# Sequence edits in a nanobody against a *Collinsella* RelE/ParE family toxin

The target was a type II toxin-antitoxin system RelE/ParE family toxin from *Collinsella*.

Target sequence: MRSVVYADNFADNVAAIYSHRVLSLLDRRLAAIESHPFIGNPNVRPSLTERFGPTLRTFPVPPYTIVYRYDDERDRLEFLSLPYDHSVW

Starting nanobody sequence: EVQLVESGGGLVQPGGSLTLSCAASGSTSSIQYEAWYRQAPGKKRELVAGILSTGLAFYMDSVKGRFTISRDNAKNSVYLQMNSLRAEDTAVYYCAAVVEGGGELSDYWGQGTLVTVSS

Backbone model:
């Protein structure tokens, strides 16, 4: 059974989204990642790797980007951050 | 089509607790996420808490640690547990559901349930 964790920072980012359209798209992207964890882009910025460690993936939900990690051995999926635009990531 | 009915509002003293319920009926499998909003007299409606179809819950800052949103899919119901209530939480609370169909988003709202926090 796949373990899914949402970091507090990720949940805080979601609470700042007021657009129904963006929240709906986020919902679909999260469901897709939970079903197929390898679909995100593994070529991430060094600043993200420095902050969150290795084996990160990203997937866009404009104007945000999902930053997550998947541990294949433990079947554990961690949603780490949802940076807005290019301002913090 | 989705219909939403709120319940559980009432009068409570500061520091008290209430549980709000939102029962959904109709095409509930199409719901992408649900949320609670509130509107105090003379103020704009504001988001209180939401829950995505994946189970991710999120909250406005002023209610974090005091309110908990949860969902029971078997009953097509969403709950808002409100603890440590303050006078500033007095408002009409509305349940909302966002539904996607045919590439378009629709939102549905309940009629509201009044919560009054007063000594």
């Amino acid at each position: 059974m796949r373990s899914v964790v949402y970091a507090d920072n990720f949940a805080d980012n979601v609470a700042a989204i007021y657009s129904h359209r963006v929240l709906s798209l986020l919902d679909r992207r999260l469901a897709a990642i939970e079903s197929h964890p390898f679909i995100g882009n593994p070529n991430v910025r060094p600043s993200l790797t420095e902050r969150f460690g290795p084996t990160l993936r990203t997937f866009p939900v404009p104007p945000y980007t999902i930053v997550y990690r998947y541990d294949d051995e433990r079947d554990r999926l961690e949603f780490l951050s949802l940076p807005y635009d290019h301002s913090v990531w | 089509e989705v219909q939403l009915v709120e319940s559980g509002g009432g009068l409570v003293q500061p520091g008290g607790s209430l549980t709000l319920s939102c029962a959904a009926s109709g095409s509930t499998s199409s719901i992408q996420y649900e949320a609670w909003y509130r509107q105090a007299p003379g103020k704009k409606r504001e988001l209180v808490a939401g829950i995505l179809s994946t189970g991710l819950a999120f909250y406005m800052d002023s209610v974090k640690g005091r309110f908990t949103i949860s969902r029971d899919n078997a009953k097509n119901s969403v709950y808002l547990q409100m603890n440590s209530l303050r006078a500033e939480d007095t408002a009409v609370y509305y349940c909302a559901a966002v539904v996607e169909g045919g590439g378009e988003l629709s939102d549905y709202w309940g009629q509201g349930t009044l919560v009054t926090v007063s000594s």

All structures and all effects of sequence changes were computed with a predictive model rather than measured.

## Round 1: Ser53→Arg/Tyr59→Phe/Val98→Ser

Ser53→Arg/Tyr59→Phe in CDR2, together with Val98→Ser in CDR3, was predicted to diminish binding. Neither the starting nanobody nor this variant could be placed reliably on the target, so no contacts explained the difference. The starting sequence remained the template, the best design so far and the basis for the next edit.

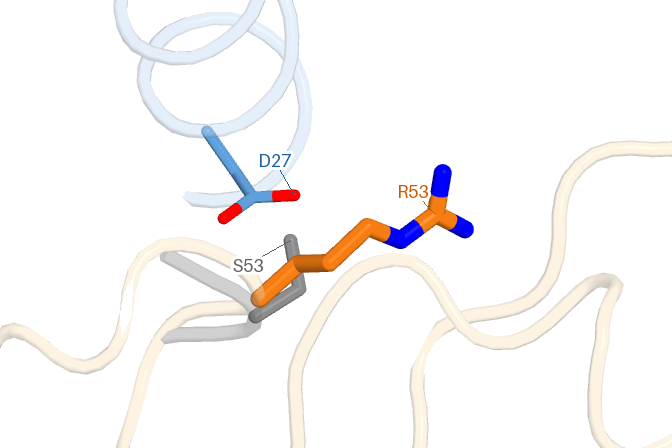
Ser53→Arg near target Asp27, with the old side chain in gray, the new one in orange and the target residue in blue. Each close-up shows one of several predicted models, with close polar atoms joined by dashes; the text counts only contacts that most of the models share.

## Round 2: Thr54→Val

With Thr54→Val in CDR2, the modelled interaction got stronger, and the variant became the template. A defined pose emerged, in which Val54 lay against target Leu30 and Ala31 while its backbone hydrogen-bonded to target Asp27. Valine resembles threonine in shape but has a methyl in place of the hydroxyl, which probably suited this nonpolar stretch of helix.

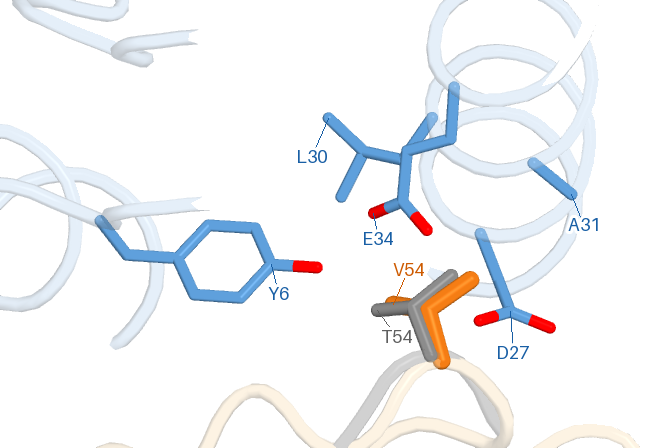
Thr54→Val among target Tyr6, Asp27, Leu30, Ala31 and Glu34.

## Round 3: Ala57→Trp

The CDR2 edit Ala57→Trp was strongly disfavored by the calculation and was discarded. Ala57 had only grazed target Ala11, and with tryptophan there was no longer a reliable pose. So marginal a contact did not explain the loss, although the bulky indole may have disturbed the loop.

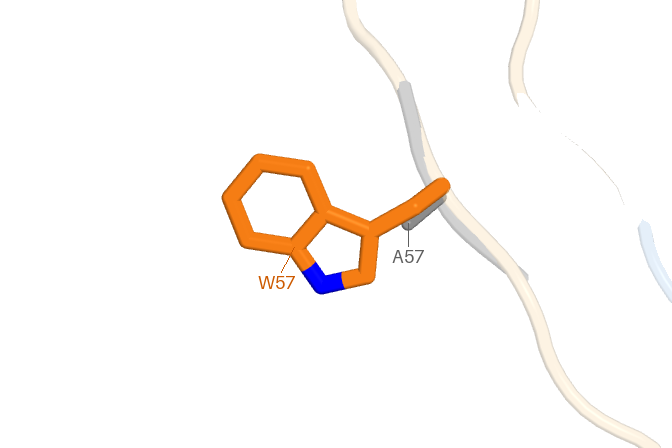
Ala57→Trp, with no target residue near enough to be drawn.

## Round 4: Tyr33→Phe/Leu52→Asp/Leu56→Met

Computed binding went down sharply with Tyr33→Phe/Leu52→Asp/Leu56→Met, leaving the template unchanged. In CDR1, Tyr33 had hydrogen-bonded to target His20 and rested against it and Leu23. In CDR2, Leu52 had contacted target Leu26 and Asp27, and Leu56 had covered target Tyr6, Phe10 and Val14. The variant's placement was uncertain. Repulsion between the new Asp52 and target Asp27 was plausible, but no edit could be singled out.

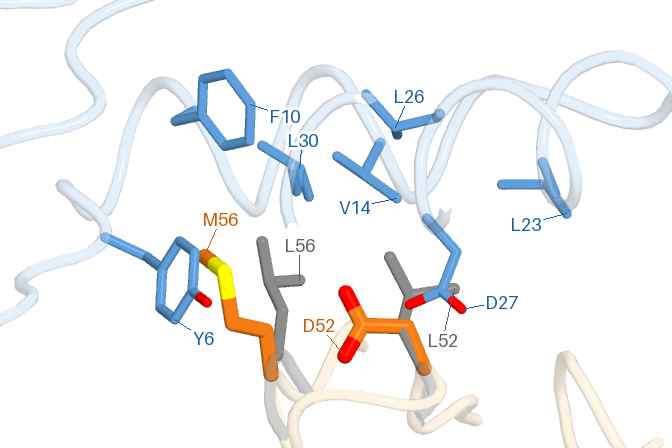
Leu52→Asp/Leu56→Met laid onto the template's pose, near target Tyr6, Phe10, Val14, Leu26 and Asp27.

## Round 5: Leu56→Gly

On its own, Leu56→Gly was predicted to diminish binding greatly, and leucine was kept. Glycine removed the side chain that had met target Tyr6, Phe10 and Val14, and the defined pose disappeared. This suggested that Leu56 anchored CDR2 in a hydrophobic patch, though added backbone flexibility may also have mattered.

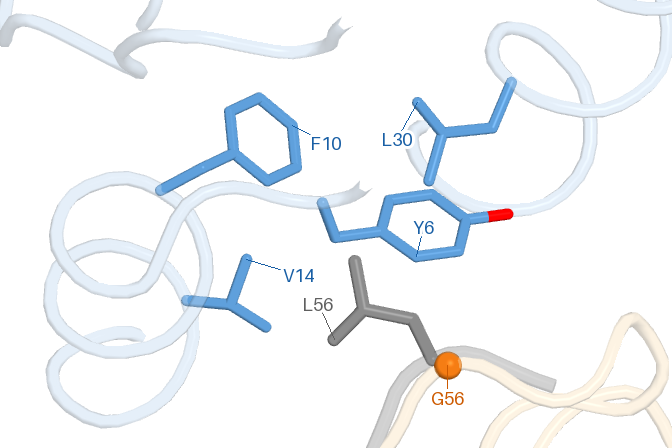
Leu56→Gly superimposed on the template's pose, beside target Tyr6, Phe10, Val14 and Leu30.

## Round 6: Leu105→Asn

Leu105→Asn in CDR3 left computed binding about the same and was not adopted. Leucine had leaned on target Arg21 and Ser24, whereas asparagine only brushed Arg21. Meanwhile, binder Asp107 gained a hydrogen bond to target His20, perhaps offsetting the lost packing.

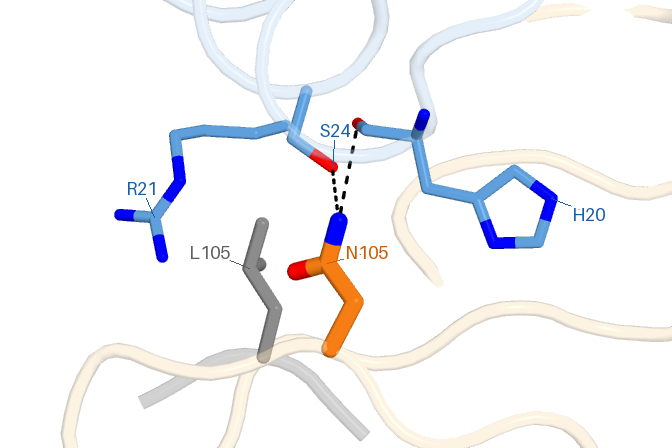
Leu105→Asn beside target His20, Arg21 and Ser24.

## Round 7: Tyr33→Ser/Leu52→Ile/Phe58→Trp

The modelled interaction got much weaker with Tyr33→Ser/Leu52→Ile/Phe58→Trp, and the template stood. Serine removed the ring that had lain on target His20 and Leu23, isoleucine changed the branching beside target Leu26 and Asp27, and tryptophan enlarged the CDR2 side chain facing target Val14 and Ala15. Without a dependable pose for the variant, it was unclear which change of shape was responsible.

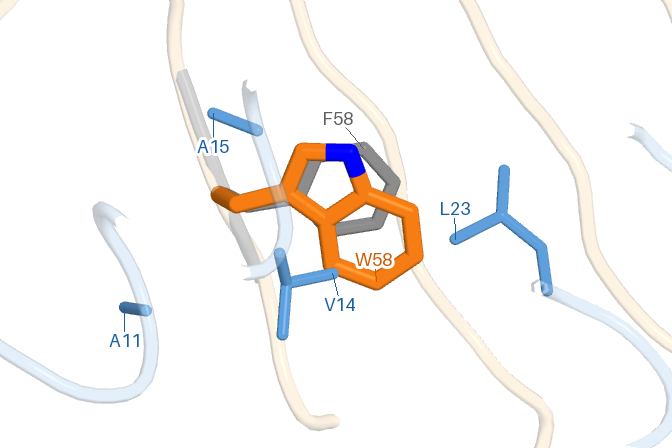
Phe58→Trp laid onto the template's pose, near target Ala11, Val14, Ala15 and Leu23.

## Round 8: Asp107→Glu

Asp107→Glu in CDR3 was predicted to boost binding and was carried forward. Aspartate had scarcely reached target His20, whereas glutamate both hydrogen-bonded to it and packed against it. Since the charge was unchanged, the benefit probably came from the reach of the extra methylene group.

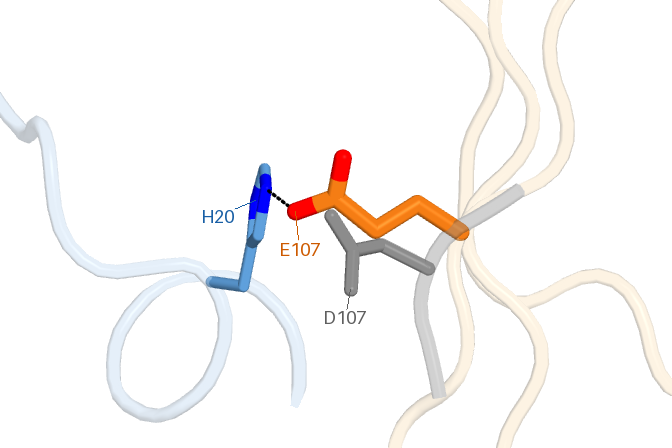
Asp107→Glu next to target His20.

## Round 9: Tyr33→Leu/Leu52→Asn/Glu100→Pro

The calculation heavily disfavored Tyr33→Leu/Leu52→Asn/Glu100→Pro, which was set aside. In the template, Tyr33 had engaged target His20 and Leu23, Leu52 had met target Leu26 and Asp27, and Glu100 in CDR3 had formed a salt bridge with target Arg28. The variant had no trustworthy pose, and with every CDR altered, the cause could not be assigned.

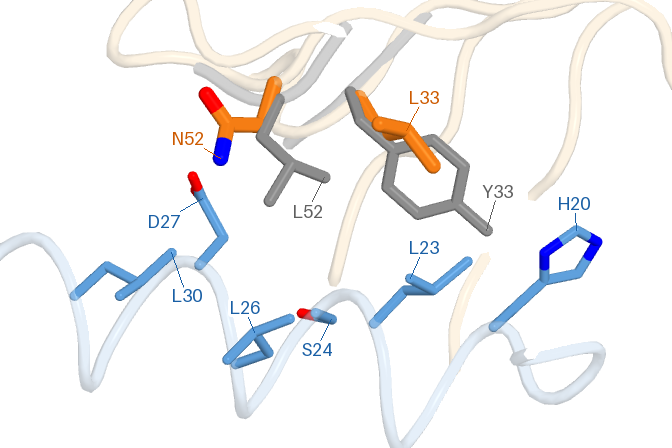
Tyr33→Leu/Leu52→Asn overlaid on the template's pose, near target His20, Leu23, Leu26 and Asp27.

## Round 10: Tyr33→Ala/Tyr59→Arg

Tyr33→Ala/Tyr59→Arg made little difference to the modelled interaction, so neither edit was kept. Ala33 had no consistent contact with the target, but framework Tyr37 gained a hydrogen bond to target His20. Where Tyr59 had skimmed target Ala15, Arg59 formed a salt bridge with target Asp12. Binder Leu56 also lost contact with target Ala11. Gains and losses may have cancelled, and tyrosine at position 33 appeared dispensable in this setting.

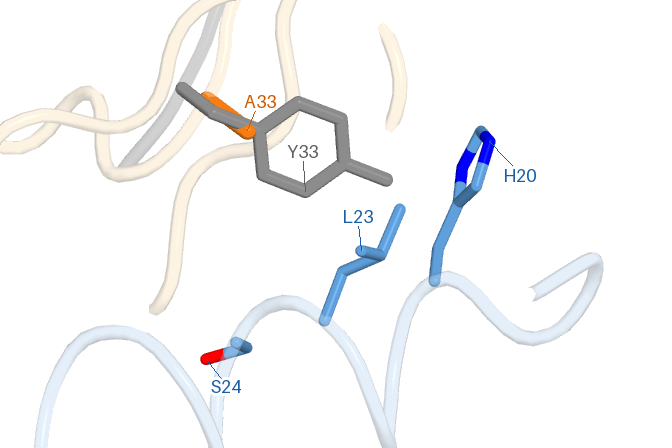
Tyr33→Ala facing target His20, Leu23 and Ser24.

## Round 11: Leu52→Asn

When Leu52→Asn was tested alone, computed binding went down steeply, and the edit was rejected. A polar amide replaced the hydrocarbon that had rested on target Leu26 and Asp27, and the nanobody lost its settled placement. This edit could have sufficed for the loss in round 9. Leucine's hydrophobicity, and perhaps its particular shape, seemed important here.

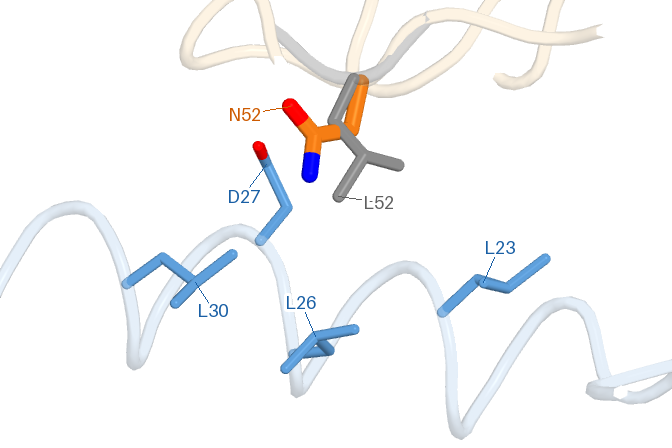
Leu52→Asn laid onto the template's pose, among target Leu23, Leu26, Asp27 and Leu30.

## Round 12: Gln32→Asn/Tyr33→Phe/Phe58→Trp

Gln32→Asn/Tyr33→Phe/Phe58→Trp was predicted to boost binding substantially and gave the new template. In CDR1, Gln32 had hydrogen-bonded to target Ser24; the shorter Asn32 bonded to target Asp27 instead and packed against both. Phe33 retained the ring contacts with target His20 and Leu23, while binder Tyr37 took over hydrogen bonding to His20. Trp58 added target Leu23 to the existing contacts with Val14 and Ala15.

In CDR3, the Gly103 backbone gained a hydrogen bond to target Arg21, and Leu105 parted from target Ser24. No single edit could be credited, but Phe33 and Trp58, each previously part of a disfavored combination, were evidently acceptable in this one.

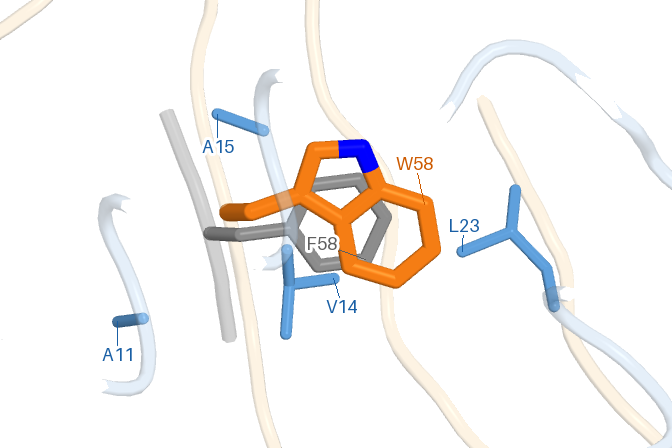
Phe58→Trp beside target Ala11, Val14, Ala15 and Leu23.

## Round 13: Val98→Ile

The modelled interaction got weaker with Val98→Ile in CDR3, so valine stayed. Both side chains lay against target His20, and the contacts therefore offered no explanation. There may have been little room for an extra carbon where several binder residues converged.

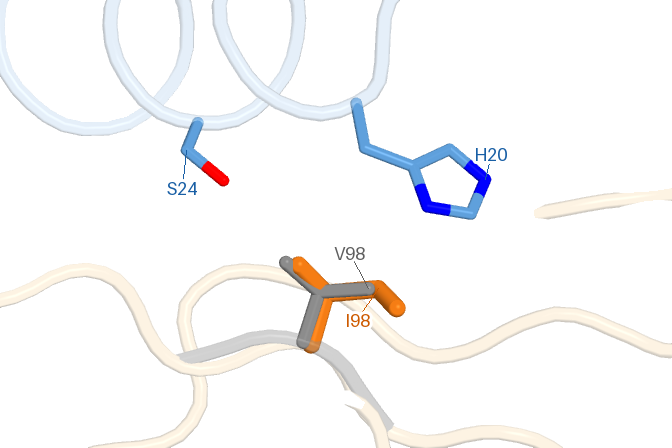
Val98→Ile near target His20 and Ser24.

## Round 14: Trp58→Phe/Glu100→Leu

The calculation favored Trp58→Phe/Glu100→Leu, and both edits entered the template. The restored Phe58 reached target Val14, Ala15 and Leu23, just as tryptophan had. Leu100 gave up the salt bridge with target Arg28, but packed along target Ser24, Leu25 and Arg28 and made a backbone hydrogen bond to that arginine. Binder Leu52 lost contact with target Leu26. Broader packing at position 100 may have outweighed the ion pair, although the edits were not tested separately.

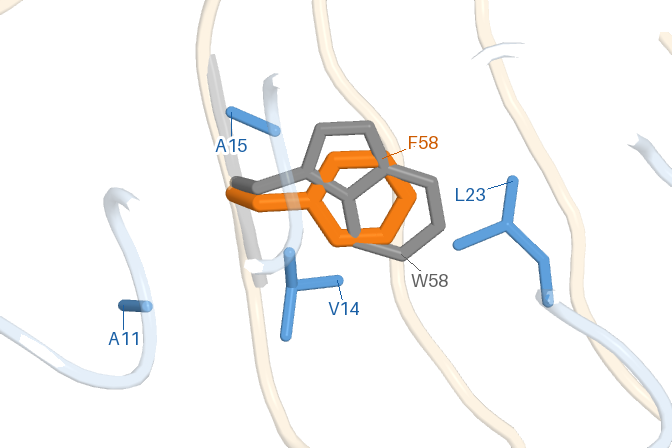
Trp58→Phe beside target Ala11, Val14, Ala15 and Leu23.

## Round 15: Asn32→Asp

Computed binding was essentially unchanged by Asn32→Asp, and asparagine was retained. Aspartate hydrogen-bonded to target Ser24 and formed a salt bridge with target Arg28, while binder Phe33 gained contact with that serine. However, the hydrogen bond to target Asp27 gave way to a close approach of like charges, which probably offset these gains.

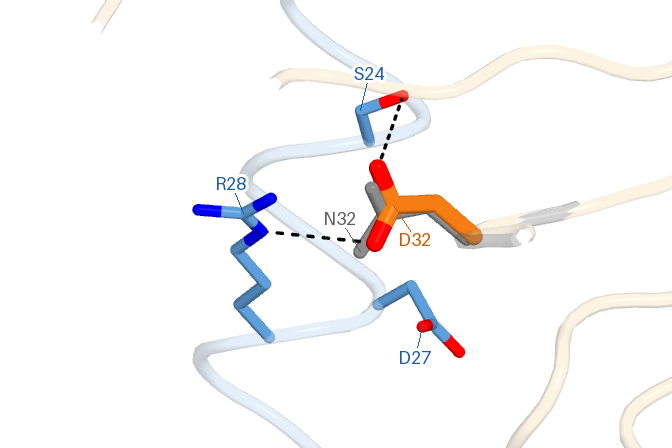
Asn32→Asp among target Ser24, Asp27 and Arg28.

## Round 16: Leu56→Ile/Glu107→His

Leu56→Ile/Glu107→His was predicted to diminish binding severely and was dropped. Ile56 still touched target Tyr6, Phe10 and Ala11 but no longer reached Val14. His107 kept a hydrogen bond to target His20 but lost the packing against it. Although binder Leu52 regained target Leu26, a poorer fit at either or both edited sites apparently counted for more.

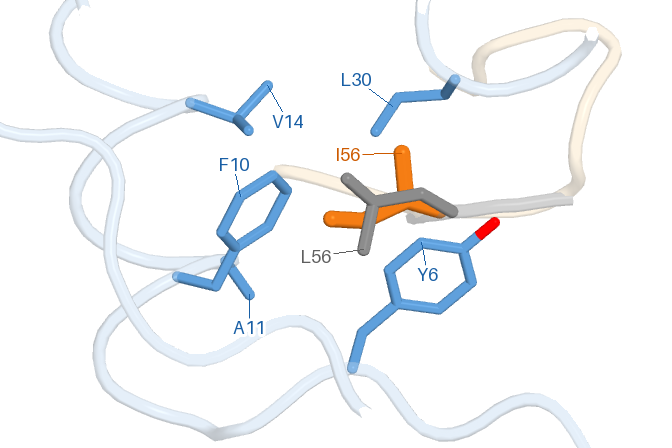
Leu56→Ile near target Tyr6, Phe10, Ala11, Val14 and Leu30.

## Round 17: Ser53→Lys/Val54→Tyr

With Ser53→Lys/Val54→Tyr in CDR2, the modelled interaction got far weaker, and the template was kept. Both positions preserved their backbone hydrogen bonds to target Asp27, but the bond from the Ser53 hydroxyl vanished. Tyr54 still contacted target Ala31 and Glu34 and added a hydrogen bond to the latter, yet lost target Leu30. Binder Leu56 also lost target Ala11. Compact side chains seemed to suit this turn, though neither edit was isolated.

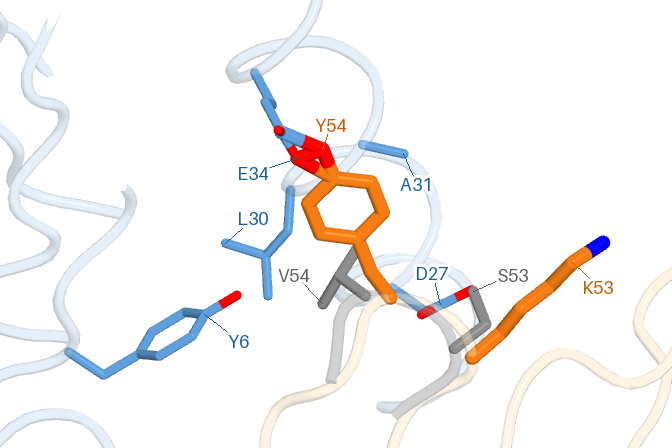
Ser53→Lys/Val54→Tyr beside target Tyr6, Asp27, Leu30, Ala31 and Glu34.

## Round 18: Leu52→Asp/Tyr59→Phe/Gly102→Leu

Leu52→Asp/Tyr59→Phe/Gly102→Leu was strongly disfavored by the calculation and was not carried forward. No reliable pose remained. Tyr59 and the CDR3 residue Gly102 had made only glancing contact with target Ala15 and Arg28, respectively, whereas Leu52 had packed against target Asp27. Given round 11, replacing that leucine with a carboxylate beside an acidic residue was the likeliest cause, though unproven.

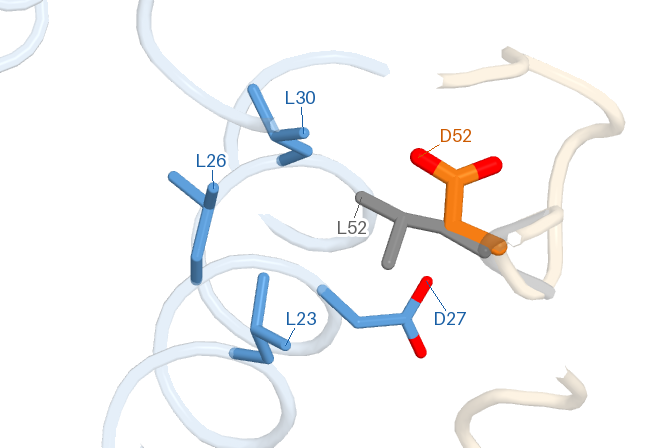
Leu52→Asp overlaid on the template's pose, near target Leu23, Leu26, Asp27 and Leu30.

## The design carrying Gln32→Asn/Tyr33→Phe/Thr54→Val/Glu100→Leu/Asp107→Glu

The template from round 14 was the best design overall, with a confidently modelled interface and far stronger predicted binding than the starting nanobody.

Final sequence: EVQLVESGGGLVQPGGSLTLSCAASGSTSSINFEAWYRQAPGKKRELVAGILSVGLAFYMDSVKGRFTISRDNAKNSVYLQMNSLRAEDTAVYYCAAVVLGGGELSEYWGQGTLVTVSS

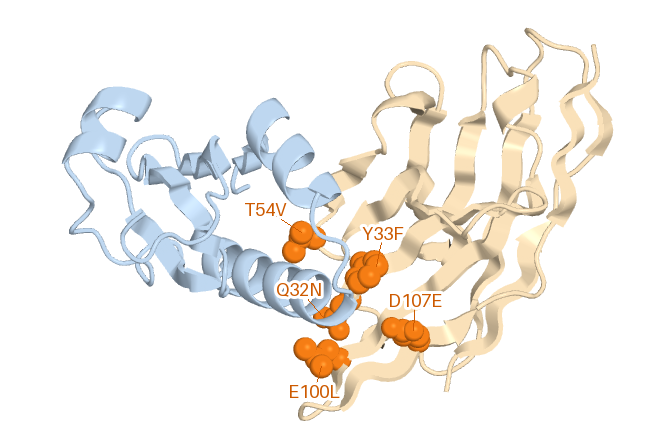
The whole final complex, with the target in pale blue, the binder in pale orange and the side chains that differ from the start as orange spheres.

Against this largely helical site, the predictions favored a closely fitted, mostly hydrophobic CDR2. This meant Leu52 against target Asp27, a compact Val54 by target Leu30 and Ala31, and Leu56 over target Tyr6, Phe10, Ala11 and Val14. An aromatic ring at binder position 58, either phenylalanine or tryptophan, covered target Val14, Ala15 and Leu23.

The favored polar contacts centered on target Asp27 and His20. Asp27 accepted hydrogen bonds from binder Asn32, Ser53 and the CDR2 backbone. His20 bonded to binder Tyr37 and Glu107, where the longer acid was preferred, and was flanked by binder Phe33, Val98 and Leu105. Binder Leu100 extended the packing along target Ser24, Leu25 and Arg28, while framework Lys64 paired with target Asp12.

The predictions argued against a polar residue at binder position 52, glycine at 56, tryptophan at 57 and isoleucine at 98. Combined edits also cautioned, less specifically, against large residues at 53 and 54 and against Ile56 paired with His107. Variants that added salt bridges brought no net computed gain, suggesting that side-chain shape and reach mattered more here than extra charge pairing.